The target is the acyl carrier protein (PedN-like protein) from Profftella.

Target sequence: MTKNNIFNVIKKNILDTLPKISPHIISYEKKLVDLGANSVDRIEIIIMSMKDLNIKIPLLNFSKVSTIEDLINVFFAKLN

Starting antibody Fv, numbered sequentially along each chain: VH: QVQLQQSGAELVKPGASVKLSCKASGYTSRRRSVYWVKQRPGQGLEWIGEIDPYNGKTNFNEKFKSKATLTVDKSSSTAYMQLSSLTSEDSAVYYCTRLFIMAYWGQGTLVTVSA VL: DIQMTQSPASLSVSVGETVTITCRASENIGGYLAWYQQKQGKSPQLLVYAASNLKDGVPSRFSGSGSGTQYSLKINSLQSEDFGSYYCQHRDGGVVTFGGGTKLEIK

Here is the predicted structure of the unmutated complex.
């Protein structure tokens, strides 16, 4: 699983949770909060992305996730 | 913001069926499940099951597998739960909720099963 | 299926007191635990998700803690609007399990 494949999974879940966001503003360096995700939206995106990737990570492991790249790196480490 | 509007109270006879509705507004996720929860008077919360509104797949608490049928109407953003072969044990408030962490709740529908 | 044991079942307390409600899981649930408040005649409302994160808008007198099999909800300096029922809930993609509830009553 490549980082770009993981990014595309996260992007789909961002758009599903925040349907008014333009797809082209979603990038590795963006913070979920800067896209308008509240705390509930953030955890929903994380959980649904784990389900799509068929992985399970303790939720505490995401406490320091800020950017989409941070999230990609957590998932990438679990998958590789 | 997400709002979940549930159908009104039902007074029904034993052995009948009832169909409850839950309409979402301000939120149109095609991949987010709708969850159903039962609460008998003075009792705790009990998960019934969930339905994925995109593909219609369901997951049930084994206790409710033969009692409840879950469906969705994508065009109206409405989920439904039909309860069959009603008994007094089915008298309860029924909630719909959304998101994995059940952050959004409908107002509940009171079902009273009375001879 | 995972069993959730919540205690106490009820508690009679005064405004200004500090209360702690506990949930024990039958196995390690990895922080996949939420707390809900239900006021009389109302729907449950999410207070805490992922064991320790307050939902936006929840007063800071509420806090969640715990890991593994042991989790707690603490209410510091109880207010009159805090009376009602409280439920823990576990879910990790399979069965959803609620604790038996704690009814918090004014003394």
């Amino acid at each position: 699983m490549t980082k770009n494949n993981i990014f595309n999974v996260i992007k789909k879940n961002i758009l599903d949770t925040l349907p008014k966001i333009s797809p082209h503003i979603i990038s590795y360096e963006k913070k979920l909060v800067d896209l308008g995700a509240n705390s509930v939206d953030r955890i929903e995106i994380i959980i649904m992305s784990m389900k799509d990737l068929n992985i399970k990570i303790p939720l505490l492991n995401f406490s320091k996730v800020s950017t989409i790249e941070d999230l990609i790196n957590v998932f990438f480490a679990k998958l590789n | 913001q997400v709002q979940l509007q549930q159908s009104g109270a039902e007074l029904v006879k034993p052995g009948a069926s009832v169909k409850l509705s839950c309409k979402a507004s301000g939120y149109t996720s095609r991949r987010r499940s709708v969850y159903w929860v039962k609460q008998r008077p003075g009792q705790g919360l009990e998960w019934i099951g969930e339905i994925d509104p995109y593909n219609g797949k369901t997951n049930f608490n084994e206790k409710f597998k033969s009692k409840a049928t879950l469906t969705v109407d994508k065009s109206s953003s409405t989920a439904y739960m039909q309860l069959s072969s009603l008994t007094s044990e089915d008298s309860a408030v029924y909630y719909c909720t959304r998101l994995f962490i059940m952050a959004y709740w409908g107002q509940g529908t009171l079902v009273t099963v009375s001879a | 299926d995972i069993q959730m044991t919540q205690s106490p079942a009820s508690l009679s307390v005064s405004v200004g007191e500090t209360v702690t409600i506990t949930c024990r899981a039958s196995e390690n649930i990895g922080g996949y635990l939420a707390w809900y408040q239900q006021k009389q005649g109302k729907s449950p409302q999410l207070l805490v998700y992922a064991a320790s994160n307050l939902k936006d808008g929840v007063p800071s007198r509420f806090s969640g803690s715990g890991s593994g099999t042991q989790y707690s909800l603490k209410i510091n300096s109880l207010q009159s609007e805090d009376f009602g029922s409280y439920y823990c809930q576990h879910r990790d993609g399979g069965v959803v399990t609620f604790g038996g509830g704690t009814k918090l009553e004014i003394k």

All structures and binding effects described here are computed predictions, not experimental measurements.

## Round 1

Problem: Heavy-chain F100 in CDR-H3 rests on target I47 and hydrogen-bonds through its backbone to target E44. Light-chain Y32 in CDR-L1 contacts target K56 and L59 and hydrogen-bonds to the I57 backbone. How does heavy-chain F100->M + light-chain Y32->L fare?

Solution: It ranks worse, so the starting design remains the current lead. M100 keeps the old contacts and adds target M48 and K51. L32 touches target I47 and L59 but loses K56 and the hydrogen bond, a plausible cost, although neither mutation is tested alone.

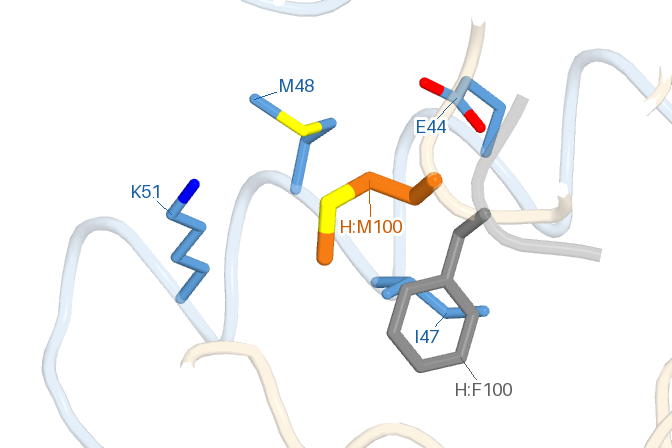
Heavy-chain F100->M beside target E44, I47, M48 and K51, with the old side chain gray, the new one orange and target residues blue. Each close-up shows one of several predicted models, with close polar atoms joined by dashes; the text follows the consensus of the predictions, so the two can differ.

## Round 2

Problem: Heavy-chain F100 meets the target helix at E44 and I47. What does adding a hydroxyl through F100->Y do?

Solution: Computed binding is about the same, and the mutation is not kept. Y100 preserves both contacts and reaches target M48 and K51, so a wider footprint does not guarantee a gain.

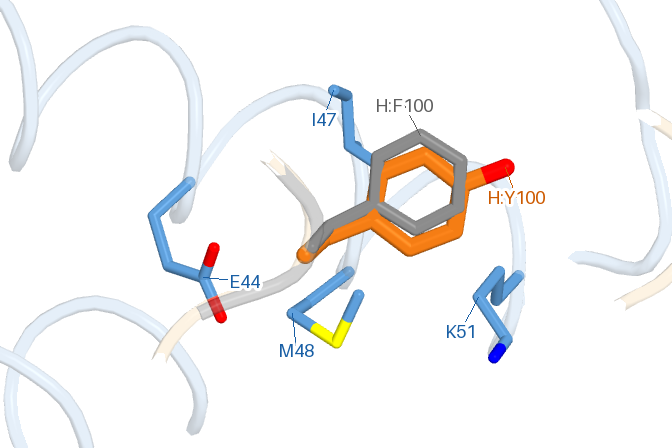
Heavy-chain F100->Y beside target E44, I47, M48 and K51.

## Round 3

Problem: Heavy-chain R32 in CDR-H1 forms salt bridges with target D16 and E44, hydrogen-bonds to T17 and touches M48. Light-chain Y32 lies along the target's K56 loop, and light-chain A50 in CDR-L2 touches target L59. What follows from heavy-chain R32->F + light-chain Y32->I + light-chain A50->Y?

Solution: The predicted loss is large, and the current lead stays. None of the new residues can be placed reliably, so contacts cannot explain the result. Lost charge pairing and crowding near target L59 are only possibilities.

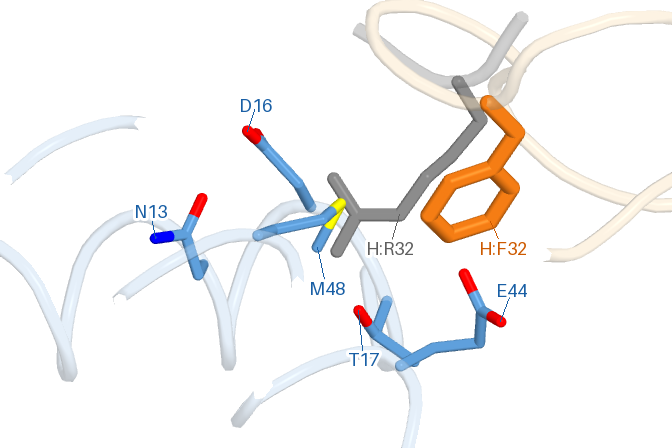
Heavy-chain R32->F with target N13, D16, T17, E44 and M48.

## Round 4

Problem: Heavy-chain I101 in CDR-H3 sits against target V40 and I43, while light-chain Y32 engages target K56, I57 and L59. Where does heavy-chain I101->T + light-chain Y32->L rank?

Solution: It ranks far worse and is dropped. T101 retains only target I43, and L32 only L59. Heavy-chain R32 also loses its salt bridge to target D16. A polar hydroxyl on a hydrophobic patch may compound the loss of the tyrosine.

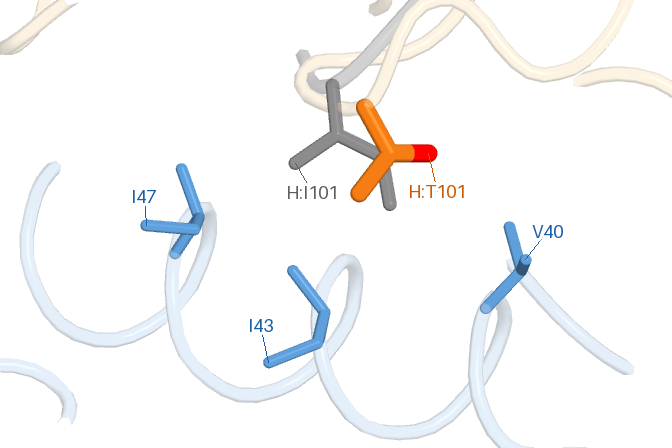
Heavy-chain I101->T near target V40, I43 and I47.

## Round 5

Problem: In CDR-H1, heavy-chain R30 grazes target D16, and heavy-chain R32 pairs with target D16 and E44. Heavy-chain L99 in CDR-H3 also touches E44. What is expected of heavy-chain R30->P + R32->Y + L99->M?

Solution: This variant is expected to be a weaker binder and is set aside. P30 makes no lasting contact, and M99 adds target V40. Y32 still reaches target T17 and E44 but cannot form salt bridges, a likely cost that the other mutations prevent us from isolating.

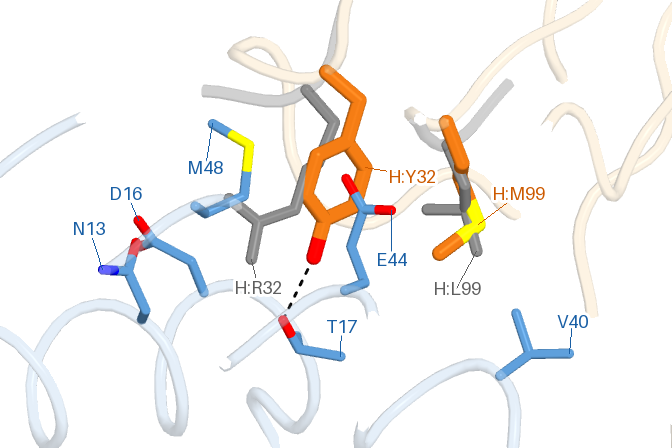
Heavy-chain R32->Y + L99->M among target D16, T17, V40 and E44.

## Round 6

Problem: Light-chain G30 in CDR-L1 only brushes target P58 and L59. What happens with G30->D?

Solution: Computed binding goes up, making this the current lead. D30 settles against target P58. Aspartate supplies a side chain where glycine has none, and its negative charge may suit a target loop that carries K56, although no salt bridge appears.

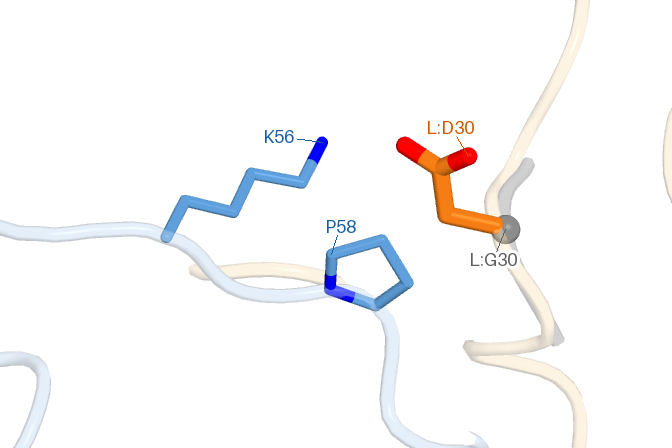
Light-chain G30->D beside target K56 and P58.

## Round 7

Problem: Heavy-chain R31 in CDR-H1 forms a salt bridge with target D16 but lies near the similarly charged target K12. Light-chain Y32 contacts target K56, I57 and L59. How does heavy-chain R31->H + light-chain Y32->A compare?

Solution: The pair is predicted to destabilize the complex greatly and is discarded. H31 hardly reaches D16, A32 has no persistent contact, and light-chain D92 loses its salt bridge to target K56. This suggests that Y32 helps organize its surroundings, though the heavy-chain mutation may share the blame.

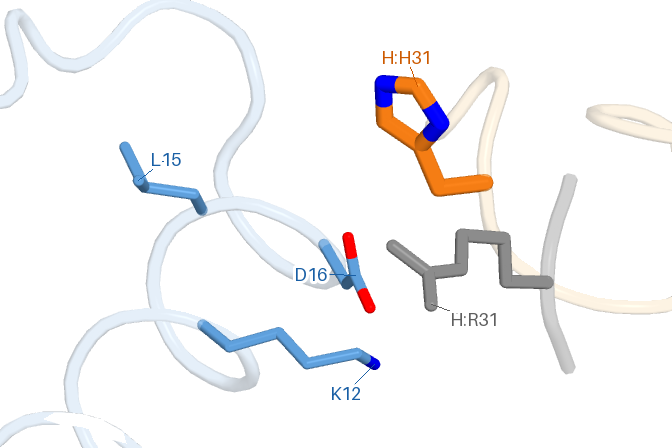
Heavy-chain R31->H near target K12, L15 and D16.

## Round 8

Problem: Light-chain Y49, a framework residue, lies against target S39 and I43. What is the effect of Y49->R?

Solution: Computed binding goes down sharply, so Y49 stays. R49 only skims target I43 and I47. A long, positively charged side chain is probably a poor match for this hydrophobic helix face.

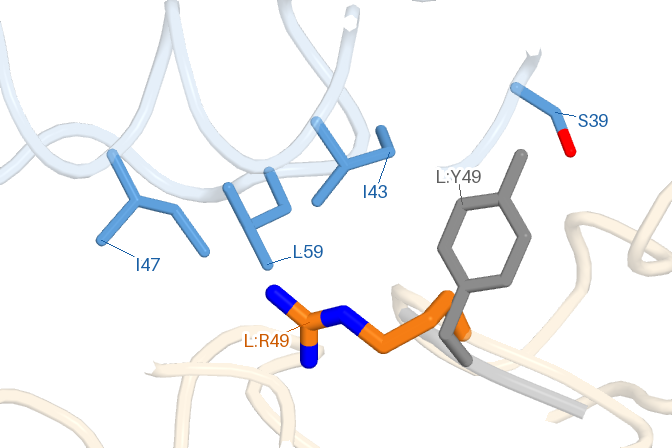
Light-chain Y49->R with target S39, I43, I47 and L59.

## Round 9

Problem: Heavy-chain S29 in CDR-H1 hydrogen-bonds to the backbone of target D16. How does S29->T rank?

Solution: It ranks about level with the current lead, which is retained. T29 has no lasting target contact, while light-chain Y49 gains a hydrogen bond to target S39. The serine's bond may be worth little, or the changes may cancel.

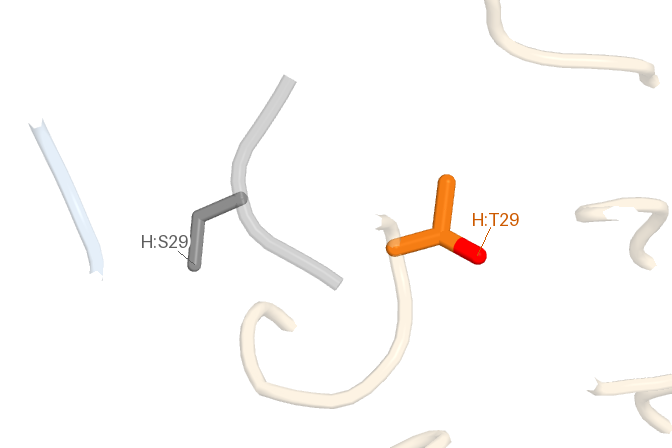
Heavy-chain S29->T, with the old binder laid onto the new pose and no target residue close enough to draw.

## Round 10

Problem: Light-chain D30 rests against target P58. What does trimming it with D30->A do?

Solution: The result is a predicted loss, and D30 is kept. A30 still touches P58, so that contact alone seems insufficient, which points to the carboxylate as the useful feature. Heavy-chain F100 also loses contact with target M48, so a shift in fit may contribute.

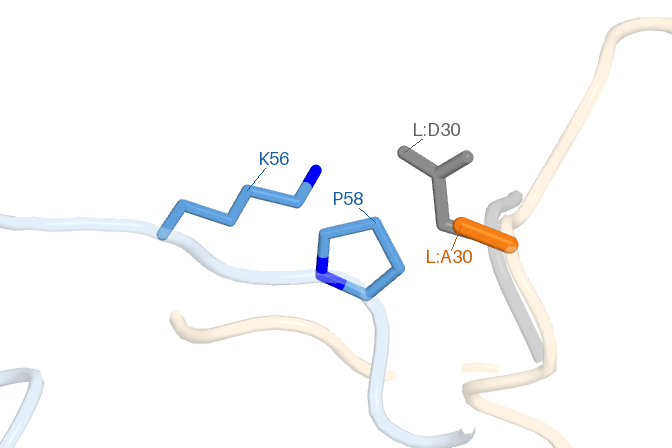
Light-chain D30->A beside target K56 and P58.

## Round 11

Problem: Heavy-chain F100 contacts target E44, I47 and M48. Light-chain K55 in CDR-L2 touches target V40, and light-chain G93 in CDR-L3 grazes target K51. What comes of heavy-chain F100->Y + light-chain K55->R + light-chain G93->D?

Solution: The combination is predicted to stabilize the complex and becomes the current lead. Y100 adds contact with target K51, D93 forms a salt bridge to that lysine, and R55 stays on V40. Heavy-chain R31 loses its salt bridge to target D16, and heavy-chain R32 its hydrogen bond to target T17. Because F100->Y alone is neutral in round 2, the light-chain mutations probably contribute, perhaps through the new charge pair.

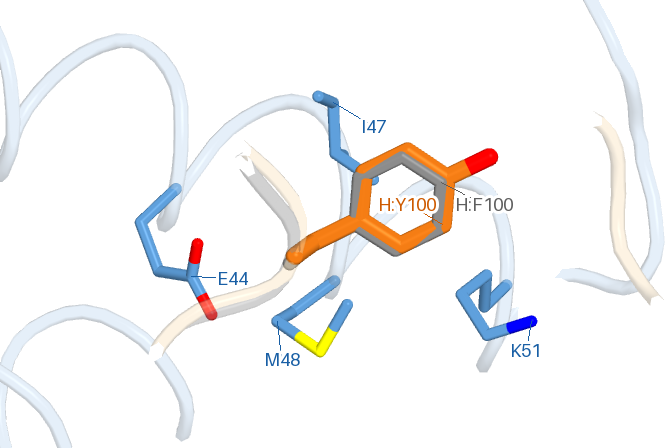
Heavy-chain F100->Y beside target E44, I47, M48 and K51.

## Round 12

Problem: Heavy-chain I101 touches target V40 and I43, whereas light-chain N53 in CDR-L2 has no regular target partner. How does heavy-chain I101->V + light-chain N53->S fare?

Solution: It ranks better and takes over as the current lead. V101 touches only I43, and S53 remains unengaged. Heavy-chain R32 regains its bond to target T17 and heavy-chain Y27 settles on target D16, while light-chain D93 loses its salt bridge. A smaller but still hydrophobic residue at 101 may let the heavy chain seat better, though an effect of S53 cannot be excluded.

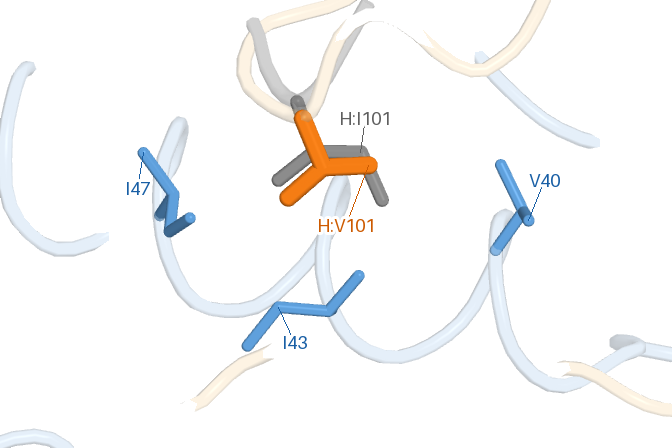
Heavy-chain I101->V near target V40, I43 and I47.

## Round 13

Problem: Heavy-chain Y27 in CDR-H1 lies on target D16 and P19 and hydrogen-bonds to the D16 backbone. Heavy-chain R31 is near target K12, and heavy-chain A103 in CDR-H3 touches target V40. What follows from heavy-chain Y27->G + R31->E + A103->M?

Solution: A large predicted loss leaves the current lead in place. G27 and E31 make no sustained contact. M103 touches V40, but light-chain R55 no longer does. Losing the aromatic ring, or crowding V40, may outweigh any relief of repulsion near K12.

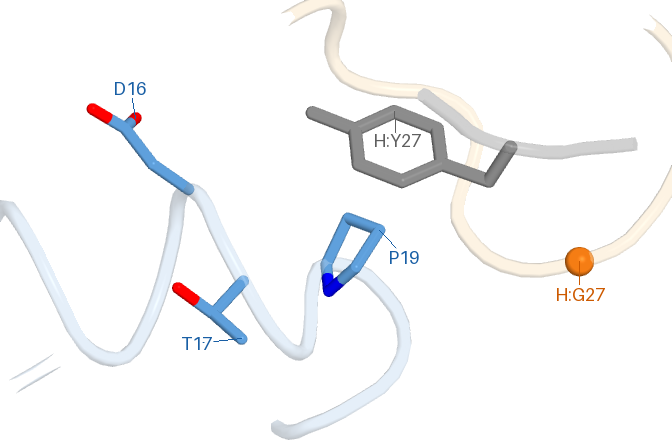
Heavy-chain Y27->G with target D16, T17 and P19.

## Round 14

Problem: Light-chain Y49 now hydrogen-bonds to the backbone of target S39 while touching S39 and I43. What does Y49->H do?

Solution: Computed binding is essentially unchanged, and the current lead stands. H49 keeps I43 but lets go of S39, suggesting that the tyrosine's hydrogen bond is dispensable.

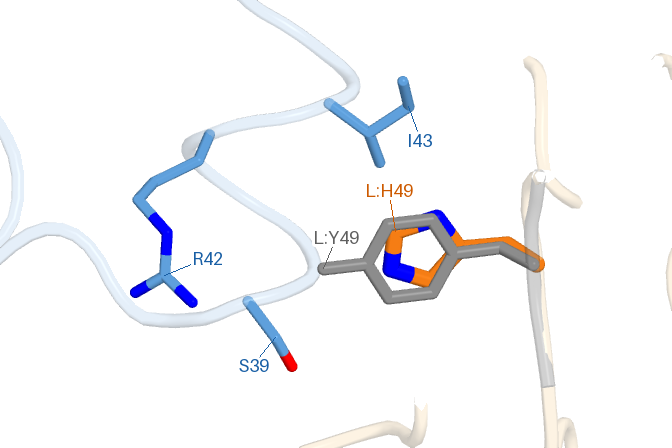
Light-chain Y49->H beside target S39, R42 and I43.

## Round 15

Problem: Light-chain Y49->S removes the ring that lies on target S39 and I43. Where does it rank?

Solution: It ranks about the same and is not adopted. S49 scarcely reaches I43. New hydrogen bonds from heavy-chain V101 to target E44 and light-chain D56 to target S39 may offset contacts lost at target D16. Since histidine and serine are both tolerated, arginine's penalty probably comes from its charge or length rather than the missing ring.

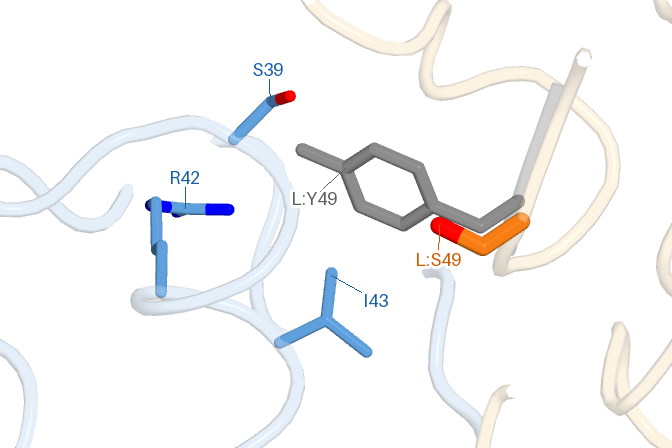
Light-chain Y49->S beside target S39, R42 and I43.

## Round 16

Problem: Heavy-chain Y27 contacts target D16 and P19, and heavy-chain R31 neighbors target K12. Light-chain D56 in CDR-L2 holds target S39 through packing and both backbone and side-chain hydrogen bonds. What is expected of heavy-chain Y27->H + heavy-chain R31->Q + light-chain D56->Q?

Solution: A weaker binder is expected, so the current lead is unchanged. H27 only brushes P19, Q31 has no stable contact, and Q56 keeps just its backbone bond. Looser contact at either D16 or S39 could account for the loss.

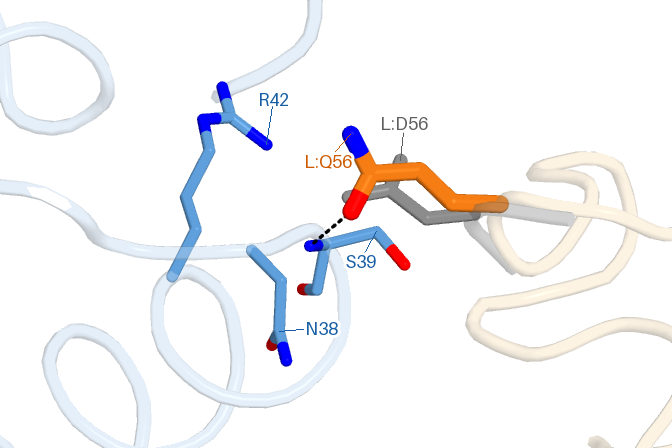
Light-chain D56->Q near target N38, S39 and R42.

## The final design

The best design comes from round 12 and ranks far better than the start, with a confidently predicted interface. It carries heavy-chain F100->Y + I101->V and light-chain G30->D + N53->S + K55->R + G93->D.

Final sequence: VH: QVQLQQSGAELVKPGASVKLSCKASGYTSRRRSVYWVKQRPGQGLEWIGEIDPYNGKTNFNEKFKSKATLTVDKSSSTAYMQLSSLTSEDSAVYYCTRLYVMAYWGQGTLVTVSA VL: DIQMTQSPASLSVSVGETVTITCRASENIDGYLAWYQQKQGKSPQLLVYAASSLRDGVPSRFSGSGSGTQYSLKINSLQSEDFGSYYCQHRDDGVVTFGGGTKLEIK

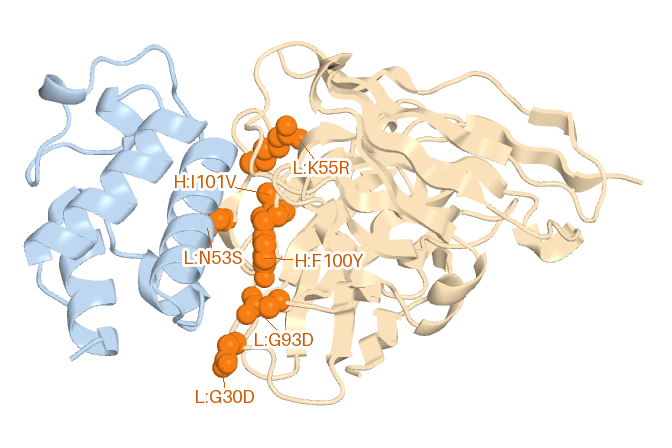
The whole final complex, with the target pale blue, the binder pale orange and side chains that differ from the start as orange spheres.

## What this target wants

At the acidic target patch of D16 and E44, the predictions favor a positive charge at heavy-chain 32, with tyrosine at heavy-chain 27 covering target D16 and P19. The target's helical face of V40, I43, I47 and M48 suits an aromatic residue at heavy-chain 100 and a compact hydrophobic one at 101.

Along target K56 to L59, the predictions favor tyrosine at light-chain 32 and aspartate at light-chain 30, the only gain traced to a single mutation. Aspartate at light-chain 56 appears to suit target S39. Light-chain 49 accepts tyrosine, histidine or serine.

The clearest thing to avoid is arginine at light-chain 49. Every variant that replaces heavy-chain Y27, R31 or R32, or light-chain Y32, also ranks worse, as does the one with polar threonine at heavy-chain 101. These warnings come from combined mutations, so each position's share remains uncertain.